User: The target is an HNH endonuclease, and the binder is a 68-residue minibinder.

Target sequence: MQTFLPYRSFVYSARVLDRQRLGKQRVETMQIMTALVEGTGWIHHPVTKMWRGYENSLMSYQYAICGEWVRRGYVDNVCLDKTLALFQSLPRNRRQPQDPHWLGKKKVHSSHRRNLLRKDPEWYGQFNWPEAPSTEPDYFYPQPLEI

Starting binder: MKYEEIIRDLEENPESEENLAYPYFMALVEYLDAGDKEGARNVFERVKKSGVATEEDIKRMERTLRSR

A model of the two together, with the target as the first chain:
Amino acid sequence: MQTFLPYRSFVYSARVLDRQRLGKQRVETMQIMTALVEGTGWIHHPVTKMWRGYENSLMSYQYAICGEWVRRGYVDNVCLDKTLALFQSLPRNRRQPQDPHWLGKKKVHSSHRRNLLRKDPEWYGQFNWPEAPSTEPDYFYPQPLEI
Amino acid sequence: MKYEEIIRDLEENPESEENLAYPYFMALVEYLDAGDKEGARNVFERVKKSGVATEEDIKRMERTLRSR
Repeated sequence: MQTFLPYRSFVYSARVLDRQRLGKQRVETMQIMTALVEGTGWIHHPVTKMWRGYENSLMSYQYAICGEWVRRGYVDNVCLDKTLALFQSLPRNRRQPQDPHWLGKKKVHSSHRRNLLRKDPEWYGQFNWPEAPSTEPDYFYPQPLEI
Repeated sequence: MKYEEIIRDLEENPESEENLAYPYFMALVEYLDAGDKEGARNVFERVKKSGVATEEDIKRMERTLRSR
């Protein structure tokens, strides 16, 4: 489980995902928001922990992911609307815009590019990324801020 | 209004690749939460002109505007 971000930009990241990963990302992002809001399911997963406190940014990410899915001609009946309802149930102080502290860090986005190149070298090879594919699953999860 | 400021900045930079429907939706919600239906309708017209919203984004905003 990952929130794939080969780039800092959510829109650009969504635009380069292969169809299968883009489709699955809608469901996984909804599940991460469910865990953050309801405290159930994947609450201990590293991907959930890295978005804790950044629910507004995760909602924006889901908009970009689901928006790209629909832009490609597919249907999103459920994932965006369910994620949005979960997010809007939060108190206002948890809905404030704040970029994750890890967003834009080379190590984060480079690790995601290497993992994508490993998963589908034919599709991701077209983007002229400088990284070599990772030789094994490379799920780098930035540490959450303490306190 | 935080998202009103954000969408004004986006409108001043229409070539930005960060233009998407999310800030417009959140601005619309901010106006509705404040009881300002005219402001919310204004945001709805602006997103339609922006070209960043999908048909589903427009439907979602319309339902929200109609329901509140």

Where does the binder sit?

Model: On a mostly helical surface that includes target Y12, Y63, V70, L80, D81, L84 and P97. All structures and binding outcomes here come from computation, not measurement.

User: The first trial makes E56W and S67A in binder helix 4. E56 only grazes target V70, and S67 has no lasting contact. What happens?

Model: Predicted affinity is higher, so this becomes the parent, the design that further replacements build on. The pose shifts, and W56 lies against target Y63, C66, G67, V70 and L80. Covering this largely nonpolar patch probably helps, though neither replacement is tested alone.

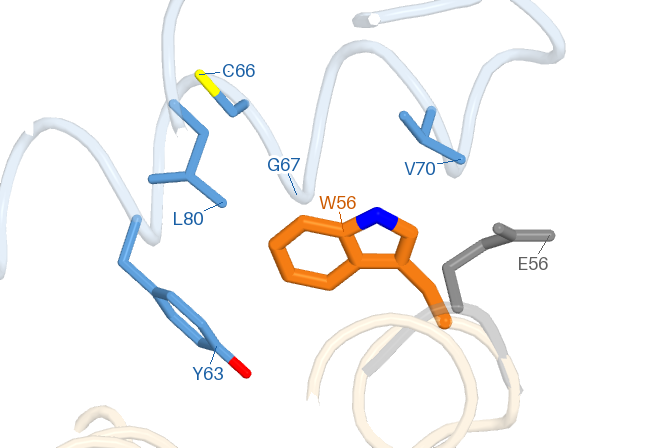
E56W by target Y63, V70 and L80, with the old binder overlaid on the new pose, the old side chain gray, the new orange and target residues blue. Here and below, any dashes link polar atoms that lie close in one sampled model; some don't hold up in repeat predictions, and the text doesn't count them.

User: What about M61E and R63M in that helix? M61 brushes target Y63, and R63 forms a salt bridge with target D81.

Model: Predicted affinity is far lower, and no reliable pose emerges. Losing the charge pair or charging a nonpolar position could each be responsible.

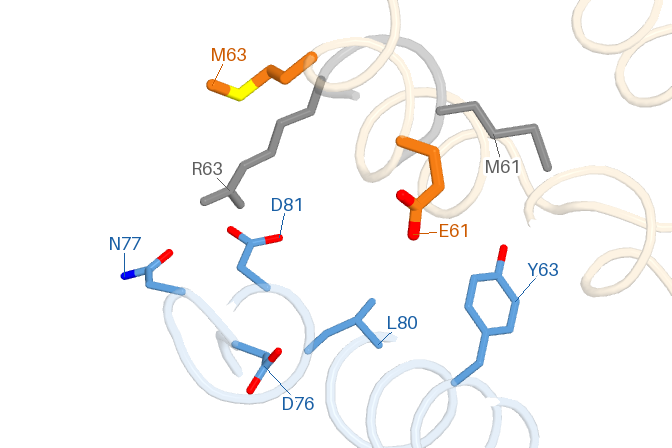
M61E and R63M, overlaid on the parent's pose, near target Y63 and D81.

User: And N19E, at a loop residue that skims target V11?

Model: Predicted affinity is lower. E19 rests on target F10 and hydrogen-bonds to its backbone, so the contacts don't explain the loss.

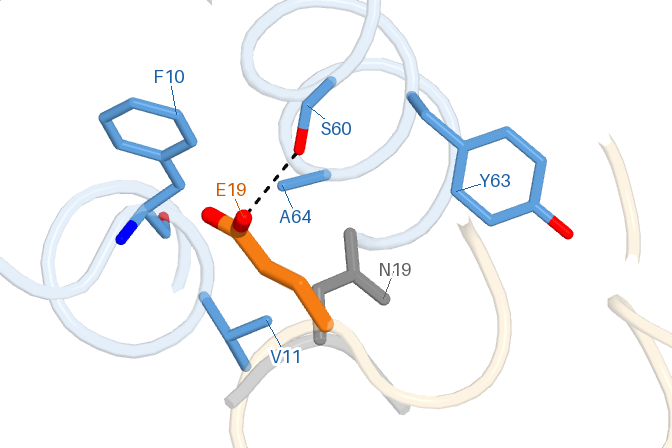
N19E near target F10 and V11.

User: D57 hydrogen-bonds to target Y63, while R63 pairs with target D81. How do D57Y and R63E fare?

Model: They give much lower predicted affinity, with no dependable pose. E63 may repel target D81, but the bulky Y57 could also interfere.

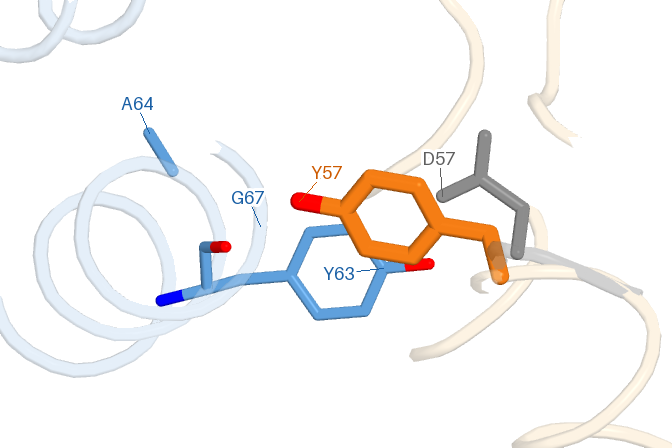
D57Y, overlaid on the parent's pose, near target Y63, A64 and G67.

User: In helix 2, M26 rests on target M59. What does M26F do?

Model: It lowers predicted affinity. F26 touches target M59 and S60, but a rigid ring may fit less well than flexible methionine.

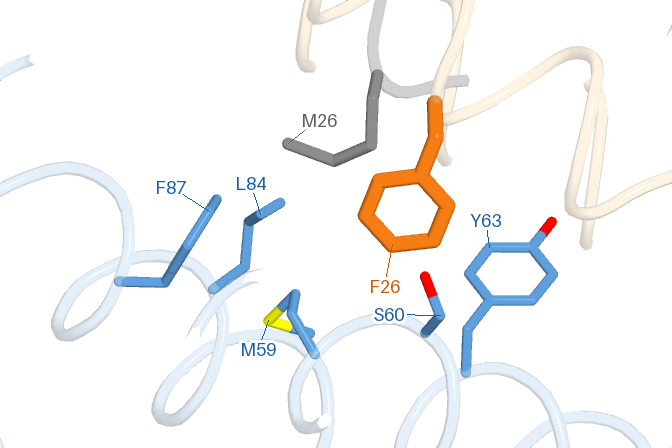
M26F among target M59, S60 and F87.

User: Suppose M26F comes with E17I, where the loop lies against target Y12?

Model: Predicted affinity is far lower, and the binder cannot be placed with confidence. The drop exceeds that of M26F alone, suggesting that E17I adds harm in this pairing.

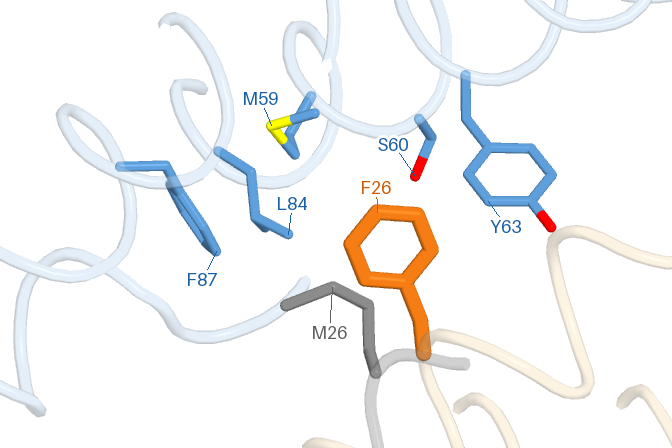
M26F from the paired replacement, near target M59, S60 and F87.

User: Y22 in helix 2 sits against target S60 and Y63. What about Y22R?

Model: Predicted affinity is about the same, and the parent stays. R22 hydrogen-bonds to target S60 and lies along Y63 and A64, plausibly compensating for the lost ring.

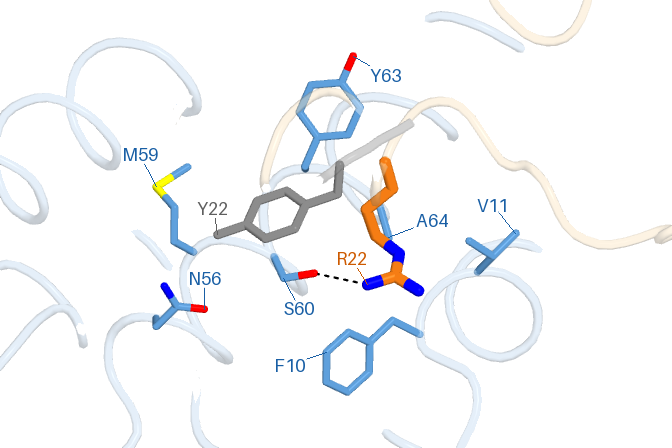
Y22R beside target S60, Y63 and A64.

User: And A21L with R63Y? A21 in helix 2 hardly reaches target Y63, and R63 bridges to target D81.

Model: This trial has lower predicted affinity. L21 settles against target Y63, but binder Y63 only grazes target D81. The lost salt bridge may outweigh the added packing.

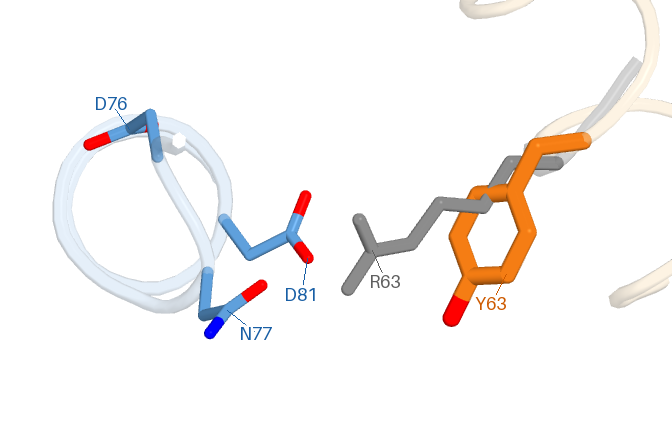
R63Y near target D76, N77 and D81.

User: W56 covers target Y63, C66, G67, V70 and L80. What follows from W56F?

Model: Higher predicted affinity, and a new parent. F56 keeps those contacts except L80, although binder D33 loses a salt bridge with target R95. The smaller ring may sit more comfortably on the patch.

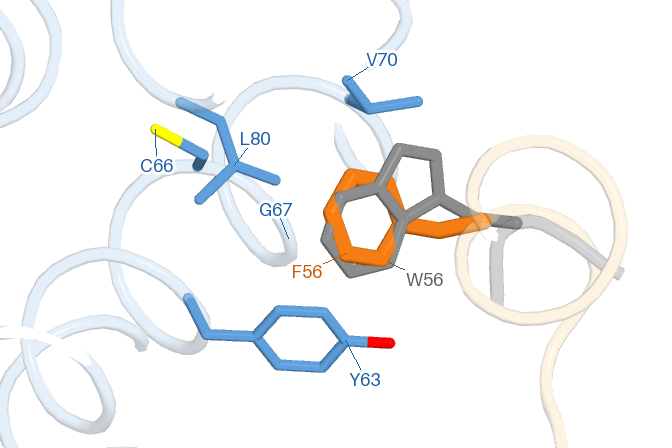
W56F against target Y63, C66, G67, V70 and L80.

User: In helix 1, I6 leans on target P97. How does I6R do?

Model: Predicted affinity is essentially unchanged, so I6 stays. R6 still meets target P97, perhaps through its hydrocarbon stem. A new salt bridge from binder E30 to target R95 brings no evident benefit.

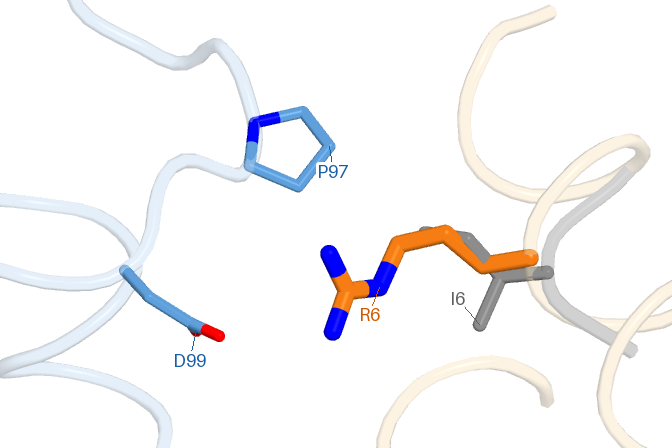
I6R near target P97 and D99.

User: What about F56T, replacing the ring on target Y63, C66, G67 and V70?

Model: Predicted affinity is far lower. T56 holds no lasting contact, and packing on target L84, Q88 and P97 is lost elsewhere. Threonine is probably too short to reach the patch.

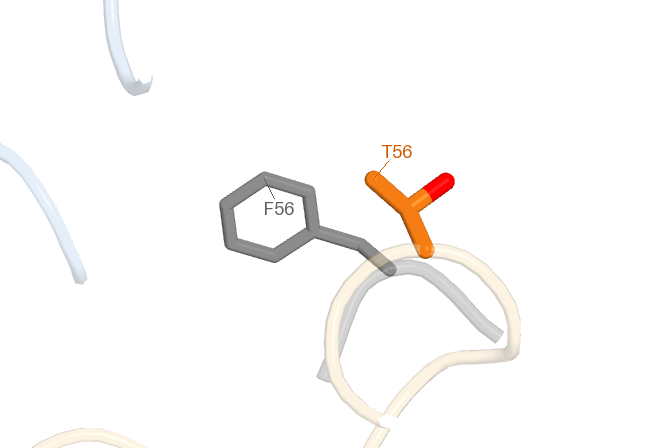
F56T, with the old binder overlaid on the new pose and no target residue close enough to draw.

User: V29 in helix 2 touches target Q88. And V29L?

Model: Predicted affinity is higher, making this the parent. L29 meets target L84, while binder M26 leaves target L84 and F87, and binder E18 hydrogen-bonds to the backbone of target F10. The longer side chain may help by reaching a nonpolar partner.

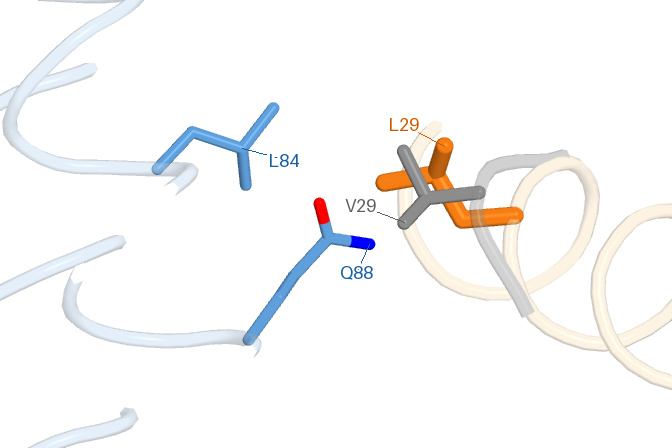
V29L beside target L84 and Q88.

User: What of L20T with Y22Q? Loop residue L20 has no stable contact in this parent. Y22 lies on target M59, S60 and Y63 and hydrogen-bonds to the backbone of N56.

Model: The pair gives higher predicted affinity and is carried forward. In a shifted pose, Q22 hydrogen-bonds to both backbone and side chain of target S60 and contacts Y63 and A64. T20 brushes target V11 and R15, and binder K2 gains a salt bridge with target D99. An amide, able to donate and accept hydrogen bonds, plausibly suits that serine, but the credit cannot be divided.

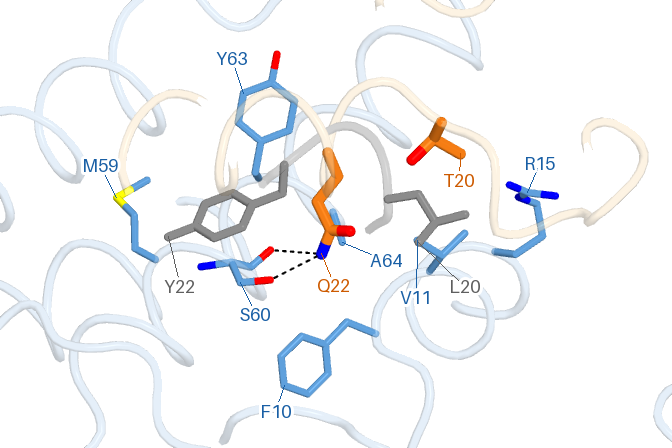
Y22Q and L20T near target V11, R15, S60 and Y63.

User: Q22 holds target S60, and F56 now rests on target V70, D76 and L80. How do Q22P and F56Y fare?

Model: Predicted affinity is much lower. P22 touches target V11, Y63 and A64 without the S60 hydrogen bonds, and Y56 keeps only target V70. Lost bonding, proline's constrained backbone or tyrosine's hydroxyl could each contribute.

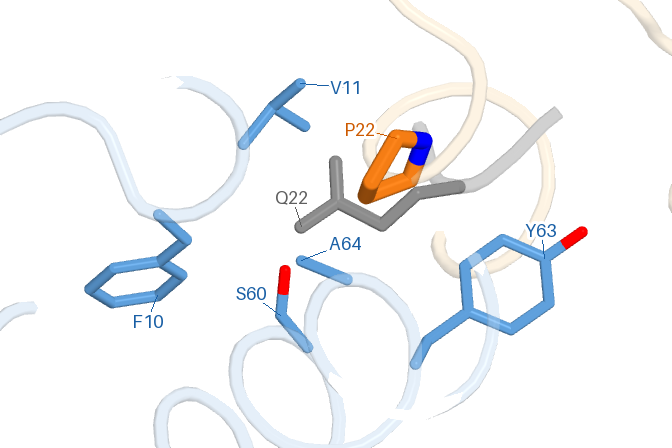
Q22P near target V11, S60, Y63 and A64.

User: And E17S with R63I? E17 lies against target Y12, and R63 pairs with target D81.

Model: The result is far lower predicted affinity. S17 stays on target Y12 and adds a hydrogen bond, but I63 has no steady partner, and binder E18 loses target S9 and Y12. The missing salt bridge is a plausible cause, though not an isolated one.

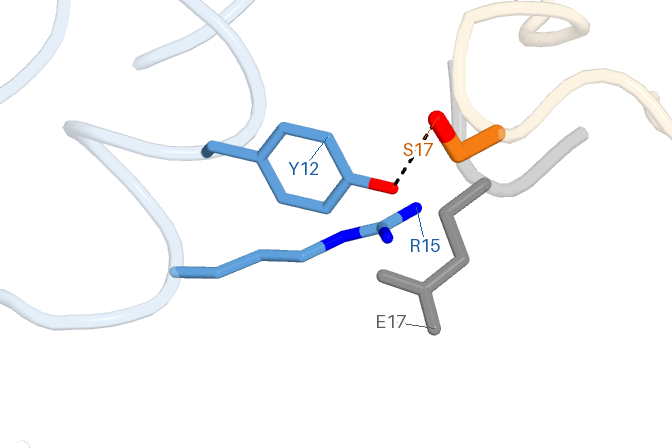
E17S beside target Y12 and R15.

User: What about Q22R and F56R, changing the amide on target S60 and the ring on target V70, D76 and L80?

Model: Predicted affinity holds about level, and the parent is kept. R22 hydrogen-bonds to target S60 and still contacts Y63 and A64, while R56 hydrogen-bonds to target N77. These long side chains may make up for the lost ring with other contacts.

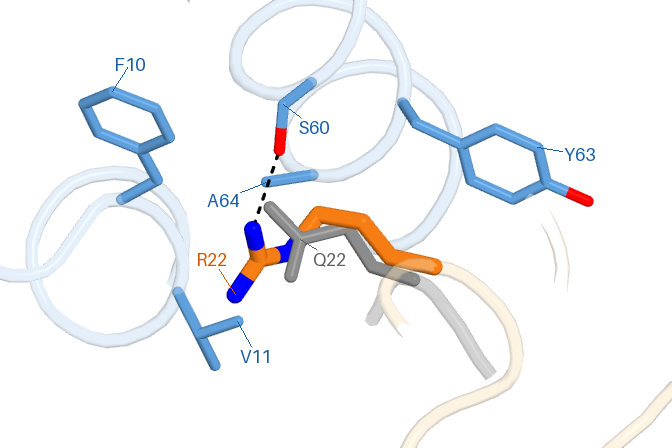
Q22R beside target S60, Y63 and A64.

User: E30 in helix 2 rests on target P97. What does E30F change?

Model: Predicted affinity is much the same, so E30 remains. F30 also rests on target P97, and the ring apparently offers no advantage, despite contacts gained elsewhere.

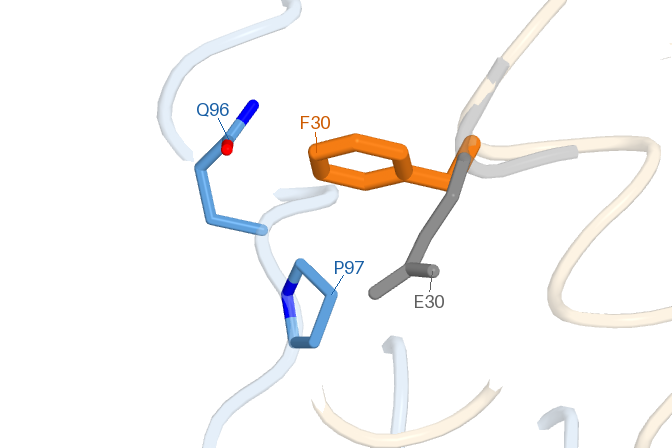
E30F near target Q96 and P97.

User: Which design comes out best overall?

Model: The one carrying L20T, Y22Q, V29L, E56F and S67A. Its predicted affinity is far higher than the starting binder's, and its interface is modelled with confidence.

Final binder: MKYEEIIRDLEENPESEENTAQPYFMALLEYLDAGDKEGARNVFERVKKSGVATEFDIKRMERTLRAR

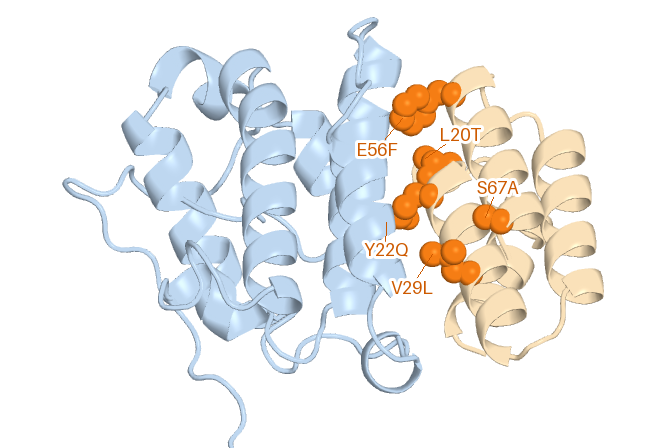
The final complex, with the target pale blue, the binder pale orange and side chains that differ from the start as orange spheres.

User: So what does this target want from a binder?

Model: The predictions favor a large side chain at binder position 56, near target V70 and L80. Phenylalanine beats tryptophan, and arginine is tolerated alongside Q22R. At position 22 they favor glutamine, tested together with T20, which hydrogen-bonds to target S60 while lying against Y63 and A64. They prefer methionine to phenylalanine at 26, by target M59, and leucine to valine at 29, although that leucine's contact with target L84 does not persist in the final model.

They also favor keeping binder R63, which joins binder R60 in pairing with target D81. Every trial removing it has lower predicted affinity, though each includes a second replacement. The changes to avoid, by these predictions, are F56T, M26F, N19E and the pairing of Q22P with F56Y. Near target P97, neither I6R nor E30F makes much difference.